User: The target is the putative 6-carboxy-5,6,7,8-tetrahydropterin synthase from Archaeoglobus fulgidus.

Target sequence: MEEEMIIGISTSFSAAHSIPGHKKCGKVHGHNFKVEVEISGKVKENGMVMDFFDLKRIVNEVVAKFDHTLLNEQIEIPTSENICLRIFSELAEKGLNVRRVRVAENEDKWAEIRR

Starting antibody Fv, numbered sequentially along its heavy (HC) and light (LC) chains: VH: EVQLVQSGAEVKKPGSSVKVSCKASGGVFYVQDFSWVRQAPGQGLEWMGVIVLLIDTTNYAQKFQGRVTITADESTSTAYMELSSLRSEDTAVYYCARDIFWSKGLAYWGQGTLVTVSS VL: NFMLTQPHSVSESPGKTVTISCTRSSGDIGRSFVQWYQQRPGSAPTTVIYENNKRPSGVPDRFSGSIDSSSNSASLTISGLKTEDEADYYCQSSEYGSYIVVFGGGTKLTVL

The two are predicted to dock like this:
Amino acid sequence: MEEEMIIGISTSFSAAHSIPGHKKCGKVHGHNFKVEVEISGKVKENGMVMDFFDLKRIVNEVVAKFDHTLLNEQIEIPTSENICLRIFSELAEKGLNVRRVRVAENEDKWAEIRR
Amino acid sequence: EVQLVQSGAEVKKPGSSVKVSCKASGGVFYVQDFSWVRQAPGQGLEWMGVIVLLIDTTNYAQKFQGRVTITADESTSTAYMELSSLRSEDTAVYYCARDIFWSKGLAYWGQGTLVTVSS
Amino acid sequence: NFMLTQPHSVSESPGKTVTISCTRSSGDIGRSFVQWYQQRPGSAPTTVIYENNKRPSGVPDRFSGSIDSSSNSASLTISGLKTEDEADYYCQSSEYGSYIVVFGGGTKLTVL
Repeated sequence: MEEEMIIGISTSFSAAHSIPGHKKCGKVHGHNFKVEVEISGKVKENGMVMDFFDLKRIVNEVVAKFDHTLLNEQIEIPTSENICLRIFSELAEKGLNVRRVRVAENEDKWAEIRR
Repeated sequence: EVQLVQSGAEVKKPGSSVKVSCKASGGVFYVQDFSWVRQAPGQGLEWMGVIVLLIDTTNYAQKFQGRVTITADESTSTAYMELSSLRSEDTAVYYCARDIFWSKGLAYWGQGTLVTVSS
Repeated sequence: NFMLTQPHSVSESPGKTVTISCTRSSGDIGRSFVQWYQQRPGSAPTTVIYENNKRPSGVPDRFSGSIDSSSNSASLTISGLKTEDEADYYCQSSEYGSYIVVFGGGTKLTVL
């Protein structure tokens, strides 16, 4: 069994979206989306998997594309699930060993993917 | 650089099957979607299906449902399309294509694989 | 399913502007992204427009895409037409809420 440390950060972005054809979400409306990200790696000689400032910078680069936008212009069906998948994929493409992404539109409603 | 390299041309008899491979390089294989599109001689583009690796899901055009199987092998970074019960109208160039725009668009295309079905 | 209808062919002189239409038969074209592909003889298609109006890196800005909800159509516009633009052009969209992808029938662009 390979042992790796998990580290994580959270951030947020504010964006509008609509889910056309949905009874409640069919009109354009906004949320403050909370994003949680976990990555894994070995603890290096400096005692870190990765500097938290660097991790947060990379995550913020990805989420900044959505901030103050209409999500429908970038994600065809901008559900919390699809936003979650998009962020996971973009972070993986930036070279992070991504283990978890969670996207919450509020305290009560969220989507999460784990690898 | 993202590249998709497909297996070579094949000649098949009616009733047989063909399996075309598509080796990907560049990017992170498992977070990408792989579509298969064919083009019969002198004809337009025809979408066959997609594999969405991150959520382990496949979807096929209704026309090919039951005859097409799309798979992938992360260890070799290779996607596959198998078409069974071949007929002469299945003669076409078969393309793999990769969506990196997150829009069901096909950003990168393989070079194509000619499959000829002759009786 | 829906269909995407394109003119079979269009032609125009070098330096001029051409517009290729792509009309959706049912469902709102504005709900799904439209892509445009260029295909030269003997070659695989390449993307010239994605997400309605965006250009991939390396595609000149004389290529532009647009959506017209009132006519339920998309358009590819090529300005400053060059002989190298002579190719087949396909629009592509999808059924909203599914993975089903549909291509238009293709348009042969001739540069006279």

Advisor: Every structure and outcome here is a computed prediction, not a laboratory measurement.

User: The first candidate combines HC D33A in CDR-H1 with LC S98T and V101L in CDR-L3. How does it fare?

Advisor: None of the original residues has a steady target contact. The candidate scores above the start and becomes the working design. The new residues make no steady contact either, though HC K104 now packs against target E76. The contacts offer little explanation, and no single replacement can be credited.

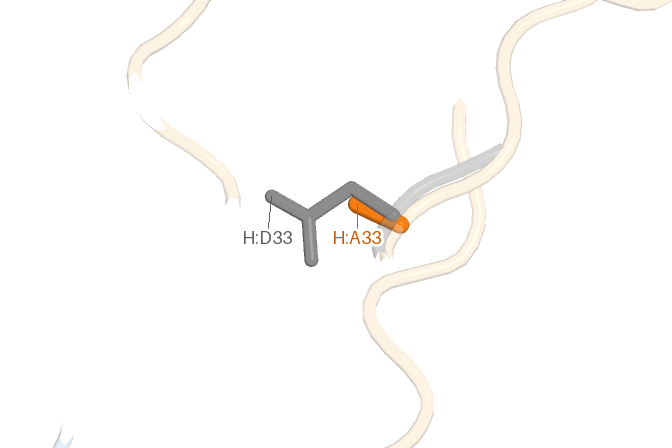
HC D33A, with no target residue near enough to draw; close-ups show old side chains in gray, new ones in orange and target residues in blue. Dashes in these pictures mark polar contacts in a single prediction; only those that persist from model to model count as bonds in the text.

User: What about HC Q32R in CDR-H1, with W102Y and K104Y in CDR-H3?

Advisor: HC Q32 hydrogen-bonds to target E93, HC W102 rests on target L85, and HC K104 forms a salt bridge with target E76. This combination ranks lower and is dropped. HC R32 pairs with the charge of target E93, and HC Y102 lies against target R86, S89 and E90. However, HC Y104 cannot form a salt bridge, HC V28 loses its backbone hydrogen bond to target E93, and HC V31 and L54 leave target F88 and I113, respectively. The new polar contacts may not repay that disturbed fit.

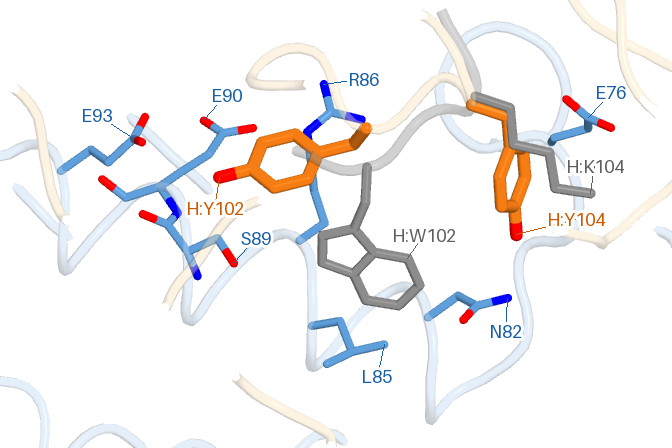
HC W102Y and K104Y, with target residues including E76, L85, R86, S89 and E90.

User: What happens with HC V31W, HC F101S and LC F33N?

Advisor: HC V31 touches target helix residues F88, S89 and E93, while HC F101 touches target R86, S89, E90 and E93. LC F33 covers target E73 through E76. The candidate scores far below the working design and is discarded. It has no reliable predicted placement, so its contacts cannot be read. Crowding by tryptophan or the loss of two aromatic surfaces could be responsible.

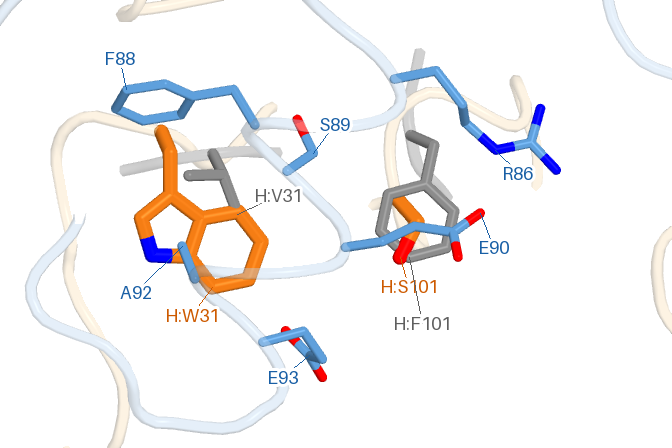
HC V31W and F101S beside target R86, F88, S89, E90, A92 and E93.

User: And HC I100L alone, in CDR-H3?

Advisor: HC I100 makes no lasting target contact. The ranking is about level, so the working design stays. Leucine also stays off the target, and gains and losses elsewhere, mostly around target E76, appear to cancel.

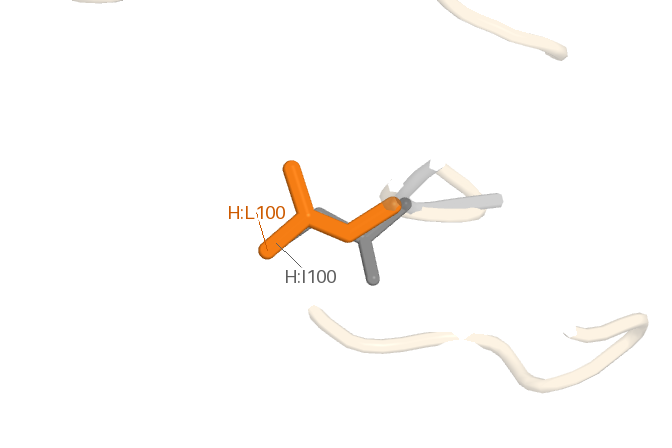
HC I100L, with no target residue close enough to show.

User: What does HC D99L do next door?

Advisor: HC D99 also lacks a steady target contact. The replacement is predicted to improve binding and is carried forward. Leucine gains no contact itself, but HC V31 reaches target A92, HC W102 reaches target I75, and LC Y96 trades target P20 for E76, while some other contacts with E76 lapse. The benefit is probably indirect: a nonpolar residue at the base of CDR-H3 may seat the loop better.

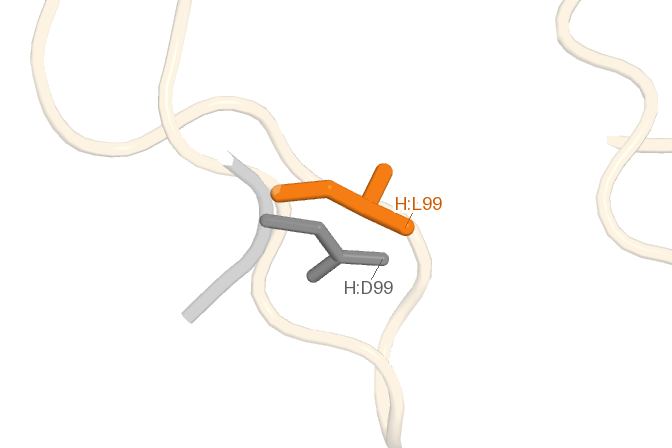
HC D99L, with no target residue in drawing range.

User: How about HC Q32L, HC L53P and LC R31G?

Advisor: HC Q32 hydrogen-bonds to target E93, HC L53 in CDR-H2 has no steady contact, and LC R31 in CDR-L1 leans on target P20. The candidate underperforms in silico and is set aside. HC L32 only grazes target E93, HC P53 stays off the target, and LC G31 gives up target P20 and merely brushes E76. The HC V28 backbone bond to target E93 also disappears. A looser hold on both the helix and the P20 loop is a plausible cause.

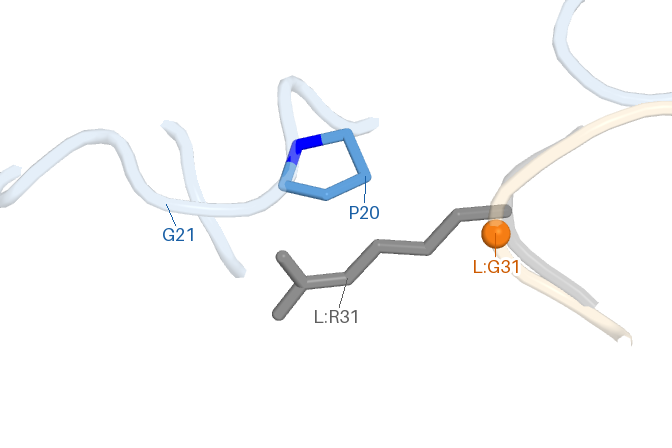
LC R31G near target P20 and G21.

User: What comes of HC F101P and A107D in CDR-H3, plus LC R31L?

Advisor: HC F101 currently sits against target L85 and S89, HC A107 has no steady contact, and LC R31 touches target P20. This set ranks higher and becomes the working design. HC P101 keeps target L85, LC L31 keeps target P20, and HC D107 stays off the target. HC W102 gains target S89, although HC I55 leaves target L85 and HC R98 loses a salt bridge to target E93. Proline may stiffen the loop in a useful shape, but the three effects cannot be separated.

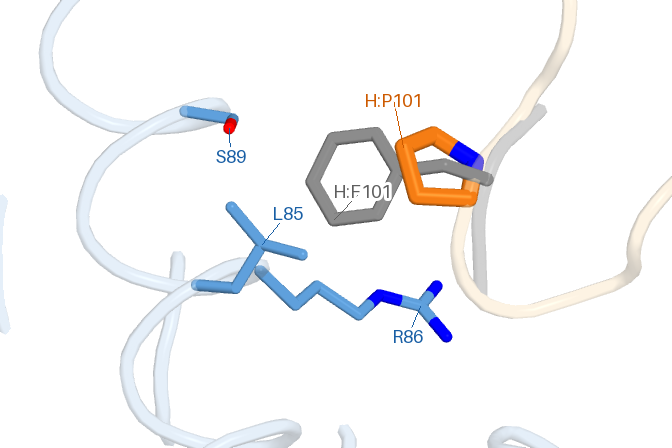
HC F101P beside target L85, R86 and S89.

User: How do HC T57I, HC I100L and LC L31G compare?

Advisor: Neither HC T57 in CDR-H2 nor HC I100 steadily touches the target, while LC L31 rests on target P20. The candidate scores slightly below the working design and is not kept. Both new HC residues remain out of contact, and glycine again loses target P20, which may explain the small cost.

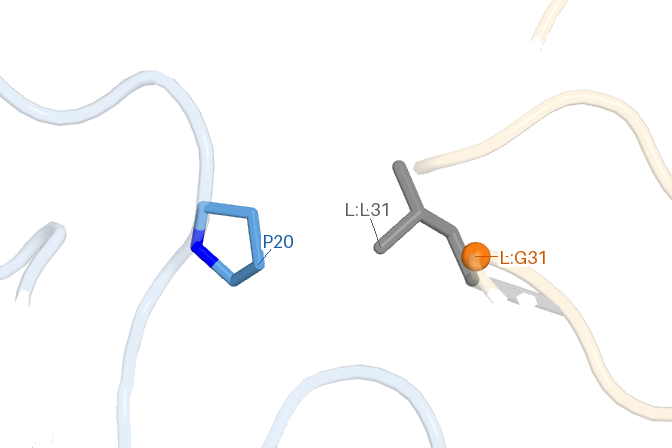
LC L31G next to target P20.

User: And HC I100L, HC G105S and LC L31R?

Advisor: Of these, only LC L31 has a steady target partner, P20. The result is roughly a tie, and nothing is adopted. The two CDR-H3 replacements make no steady contact, while LC R31 packs against target P20. Arginine's aliphatic stretch can probably cover the proline ring much as leucine does.

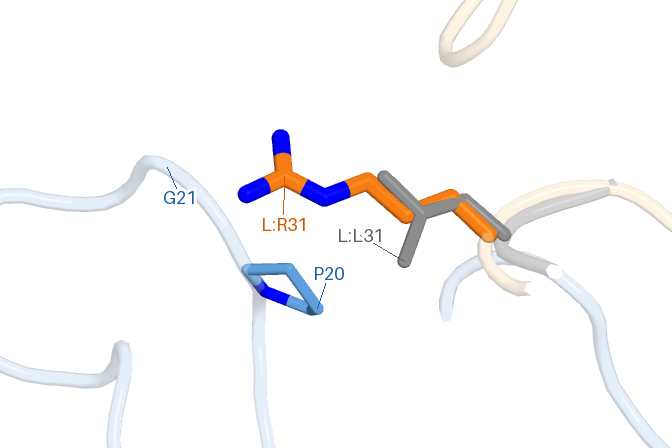
LC L31R with target P20 and G21.

User: What about HC K104F by itself?

Advisor: HC K104 forms the salt bridge to target E76. Predicted binding is essentially unchanged, and lysine stays. Phenylalanine lies against target E76 and I77, while HC Q32 loses its bond to target E93. Either packing compensates for the lost charge pair, or that pair contributes little.

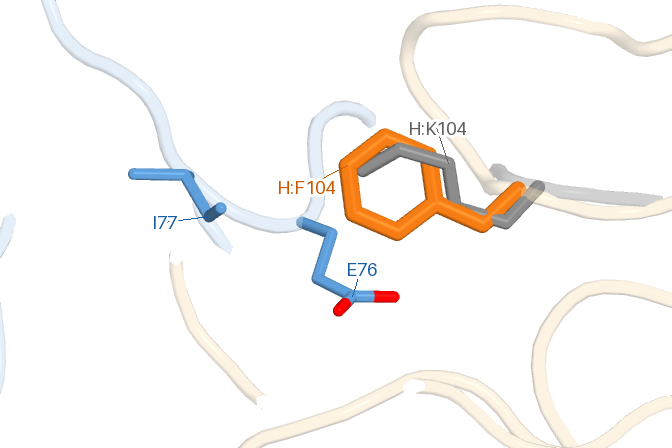
HC K104F beside target E76 and I77.

User: What if HC T57I and I100L come with LC L31R?

Advisor: Again, only LC L31 steadily touches the target, at P20. This candidate ranks alongside the working design, which is retained. Arginine preserves that contact. The version with glycine, otherwise identical, scores slightly below the working design, suggesting a modest benefit from a side chain that reaches target P20.

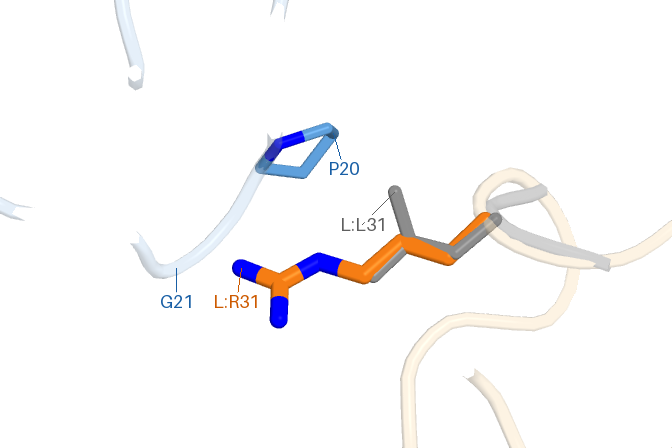
LC L31R near target P20 and G21.

User: How do HC L53P, T57I and K104P fare?

Advisor: HC L53 and T57 have no steady contacts, and HC K104 pairs with target E76. The ranking hardly moves, so the working design stands. HC P104 only skims target E76, again suggesting that the salt bridge is dispensable. HC L54 leaves target L85, but HC I55 and W102 move onto it, perhaps compensating.

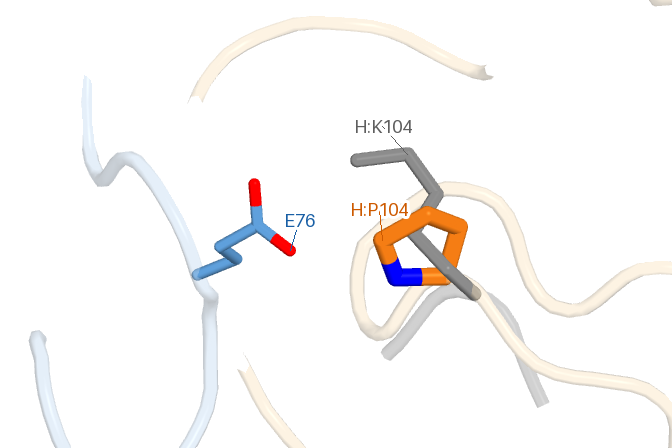
HC K104P beside target E76.

User: What about HC G27L and V28N in CDR-H1, with L54M in CDR-H2?

Advisor: HC G27 grazes target E93, HC V28 contacts target A92 and E93, and HC L54 nestles against target L85, F88 and I113. The combination is predicted to impair binding and is dropped. HC L27 still only grazes target E93. HC N28 keeps the backbone bond to target E93 and adds a hydrogen bond to A92, but stops packing against E93. HC M54 and P101 lose target L85, and framework HC E74 loses its salt bridge to target R115. Poorer coverage of the helix may contribute, though no replacement is isolated.

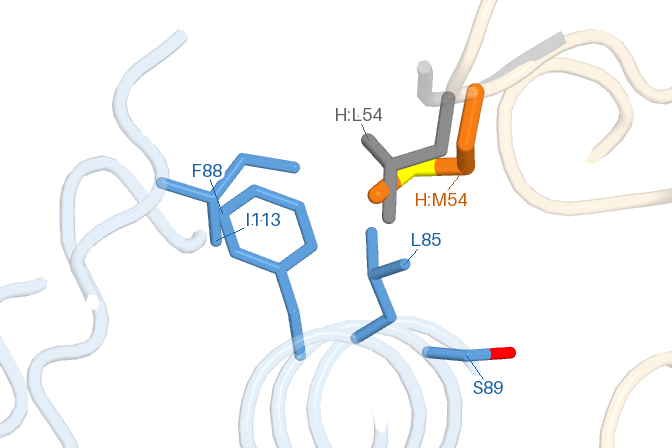
HC L54M with target L85, F88, S89 and I113.

User: And HC S103R in CDR-H3, with LC E95K and T98N in CDR-L3?

Advisor: HC S103 and LC E95 just brush target E76, and LC T98 has no steady contact. The candidate performs about equally in silico and is not adopted. HC R103 barely reaches target E76, and neither new LC residue engages the target. The added positive charge forms no salt bridge with the target, which may be why it gains nothing.

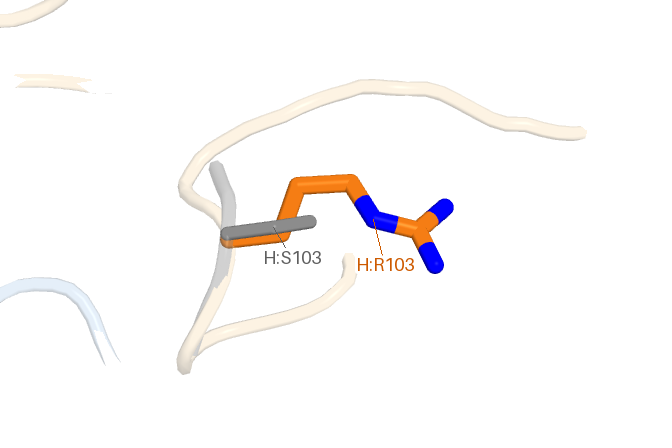
HC S103R, with no target residue near enough to appear.

User: Which design is best overall, and what does this target want from a binder?

Advisor: The best carries HC D33A, D99L, F101P and A107D with LC R31L, S98T and V101L. It ranks far higher than the start, with a confidently predicted interface.

Final sequence: VH: EVQLVQSGAEVKKPGSSVKVSCKASGGVFYVQAFSWVRQAPGQGLEWMGVIVLLIDTTNYAQKFQGRVTITADESTSTAYMELSSLRSEDTAVYYCARLIPWSKGLDYWGQGTLVTVSS VL: NFMLTQPHSVSESPGKTVTISCTRSSGDIGLSFVQWYQQRPGSAPTTVIYENNKRPSGVPDRFSGSIDSSSNSASLTISGLKTEDEADYYCQSSEYGTYILVFGGGTKLTVL

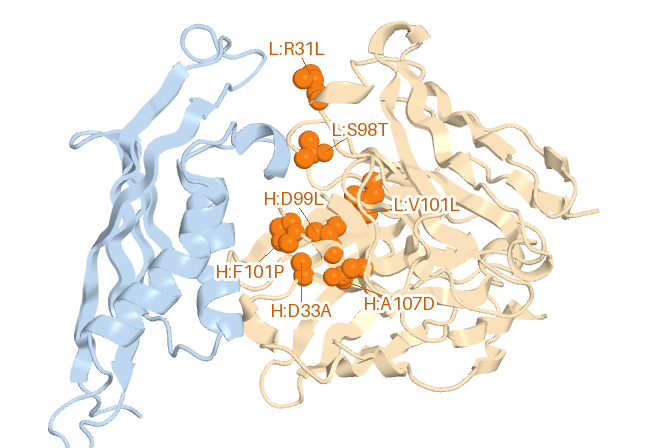
The final complex, with the target in pale blue, the binder in pale orange and side chains that differ from the start as orange spheres.

The predictions favor nonpolar coverage of the target helix from L85 to E93 and nearby I113. Aliphatic HC V28, V31, L54 and P101 provide it, together with aromatic HC Y30 and W102. The HC V28 backbone and HC Q32 hydrogen-bond to target E93, and acidic HC E74 pairs with target R115.

On target E73 through I77, the favored design places aromatic LC F33 and Y96, with hydrogen bonds to target E76 from LC S94 and the backbones of LC G97 and HC W102. LC position 31 does best with a side chain that reaches target P20, either leucine or arginine. HC position 104 appears tolerant and need not be charged. Behind the interface, leucine is favored over aspartate at HC position 99, the only gain traced to a single replacement.

The predictions argue against glycine at LC position 31 and against combinations that loosen the fit of HC V28 and L54. They most strongly disfavor a bulky residue at HC position 31 combined with small polar ones at HC position 101 and LC position 33.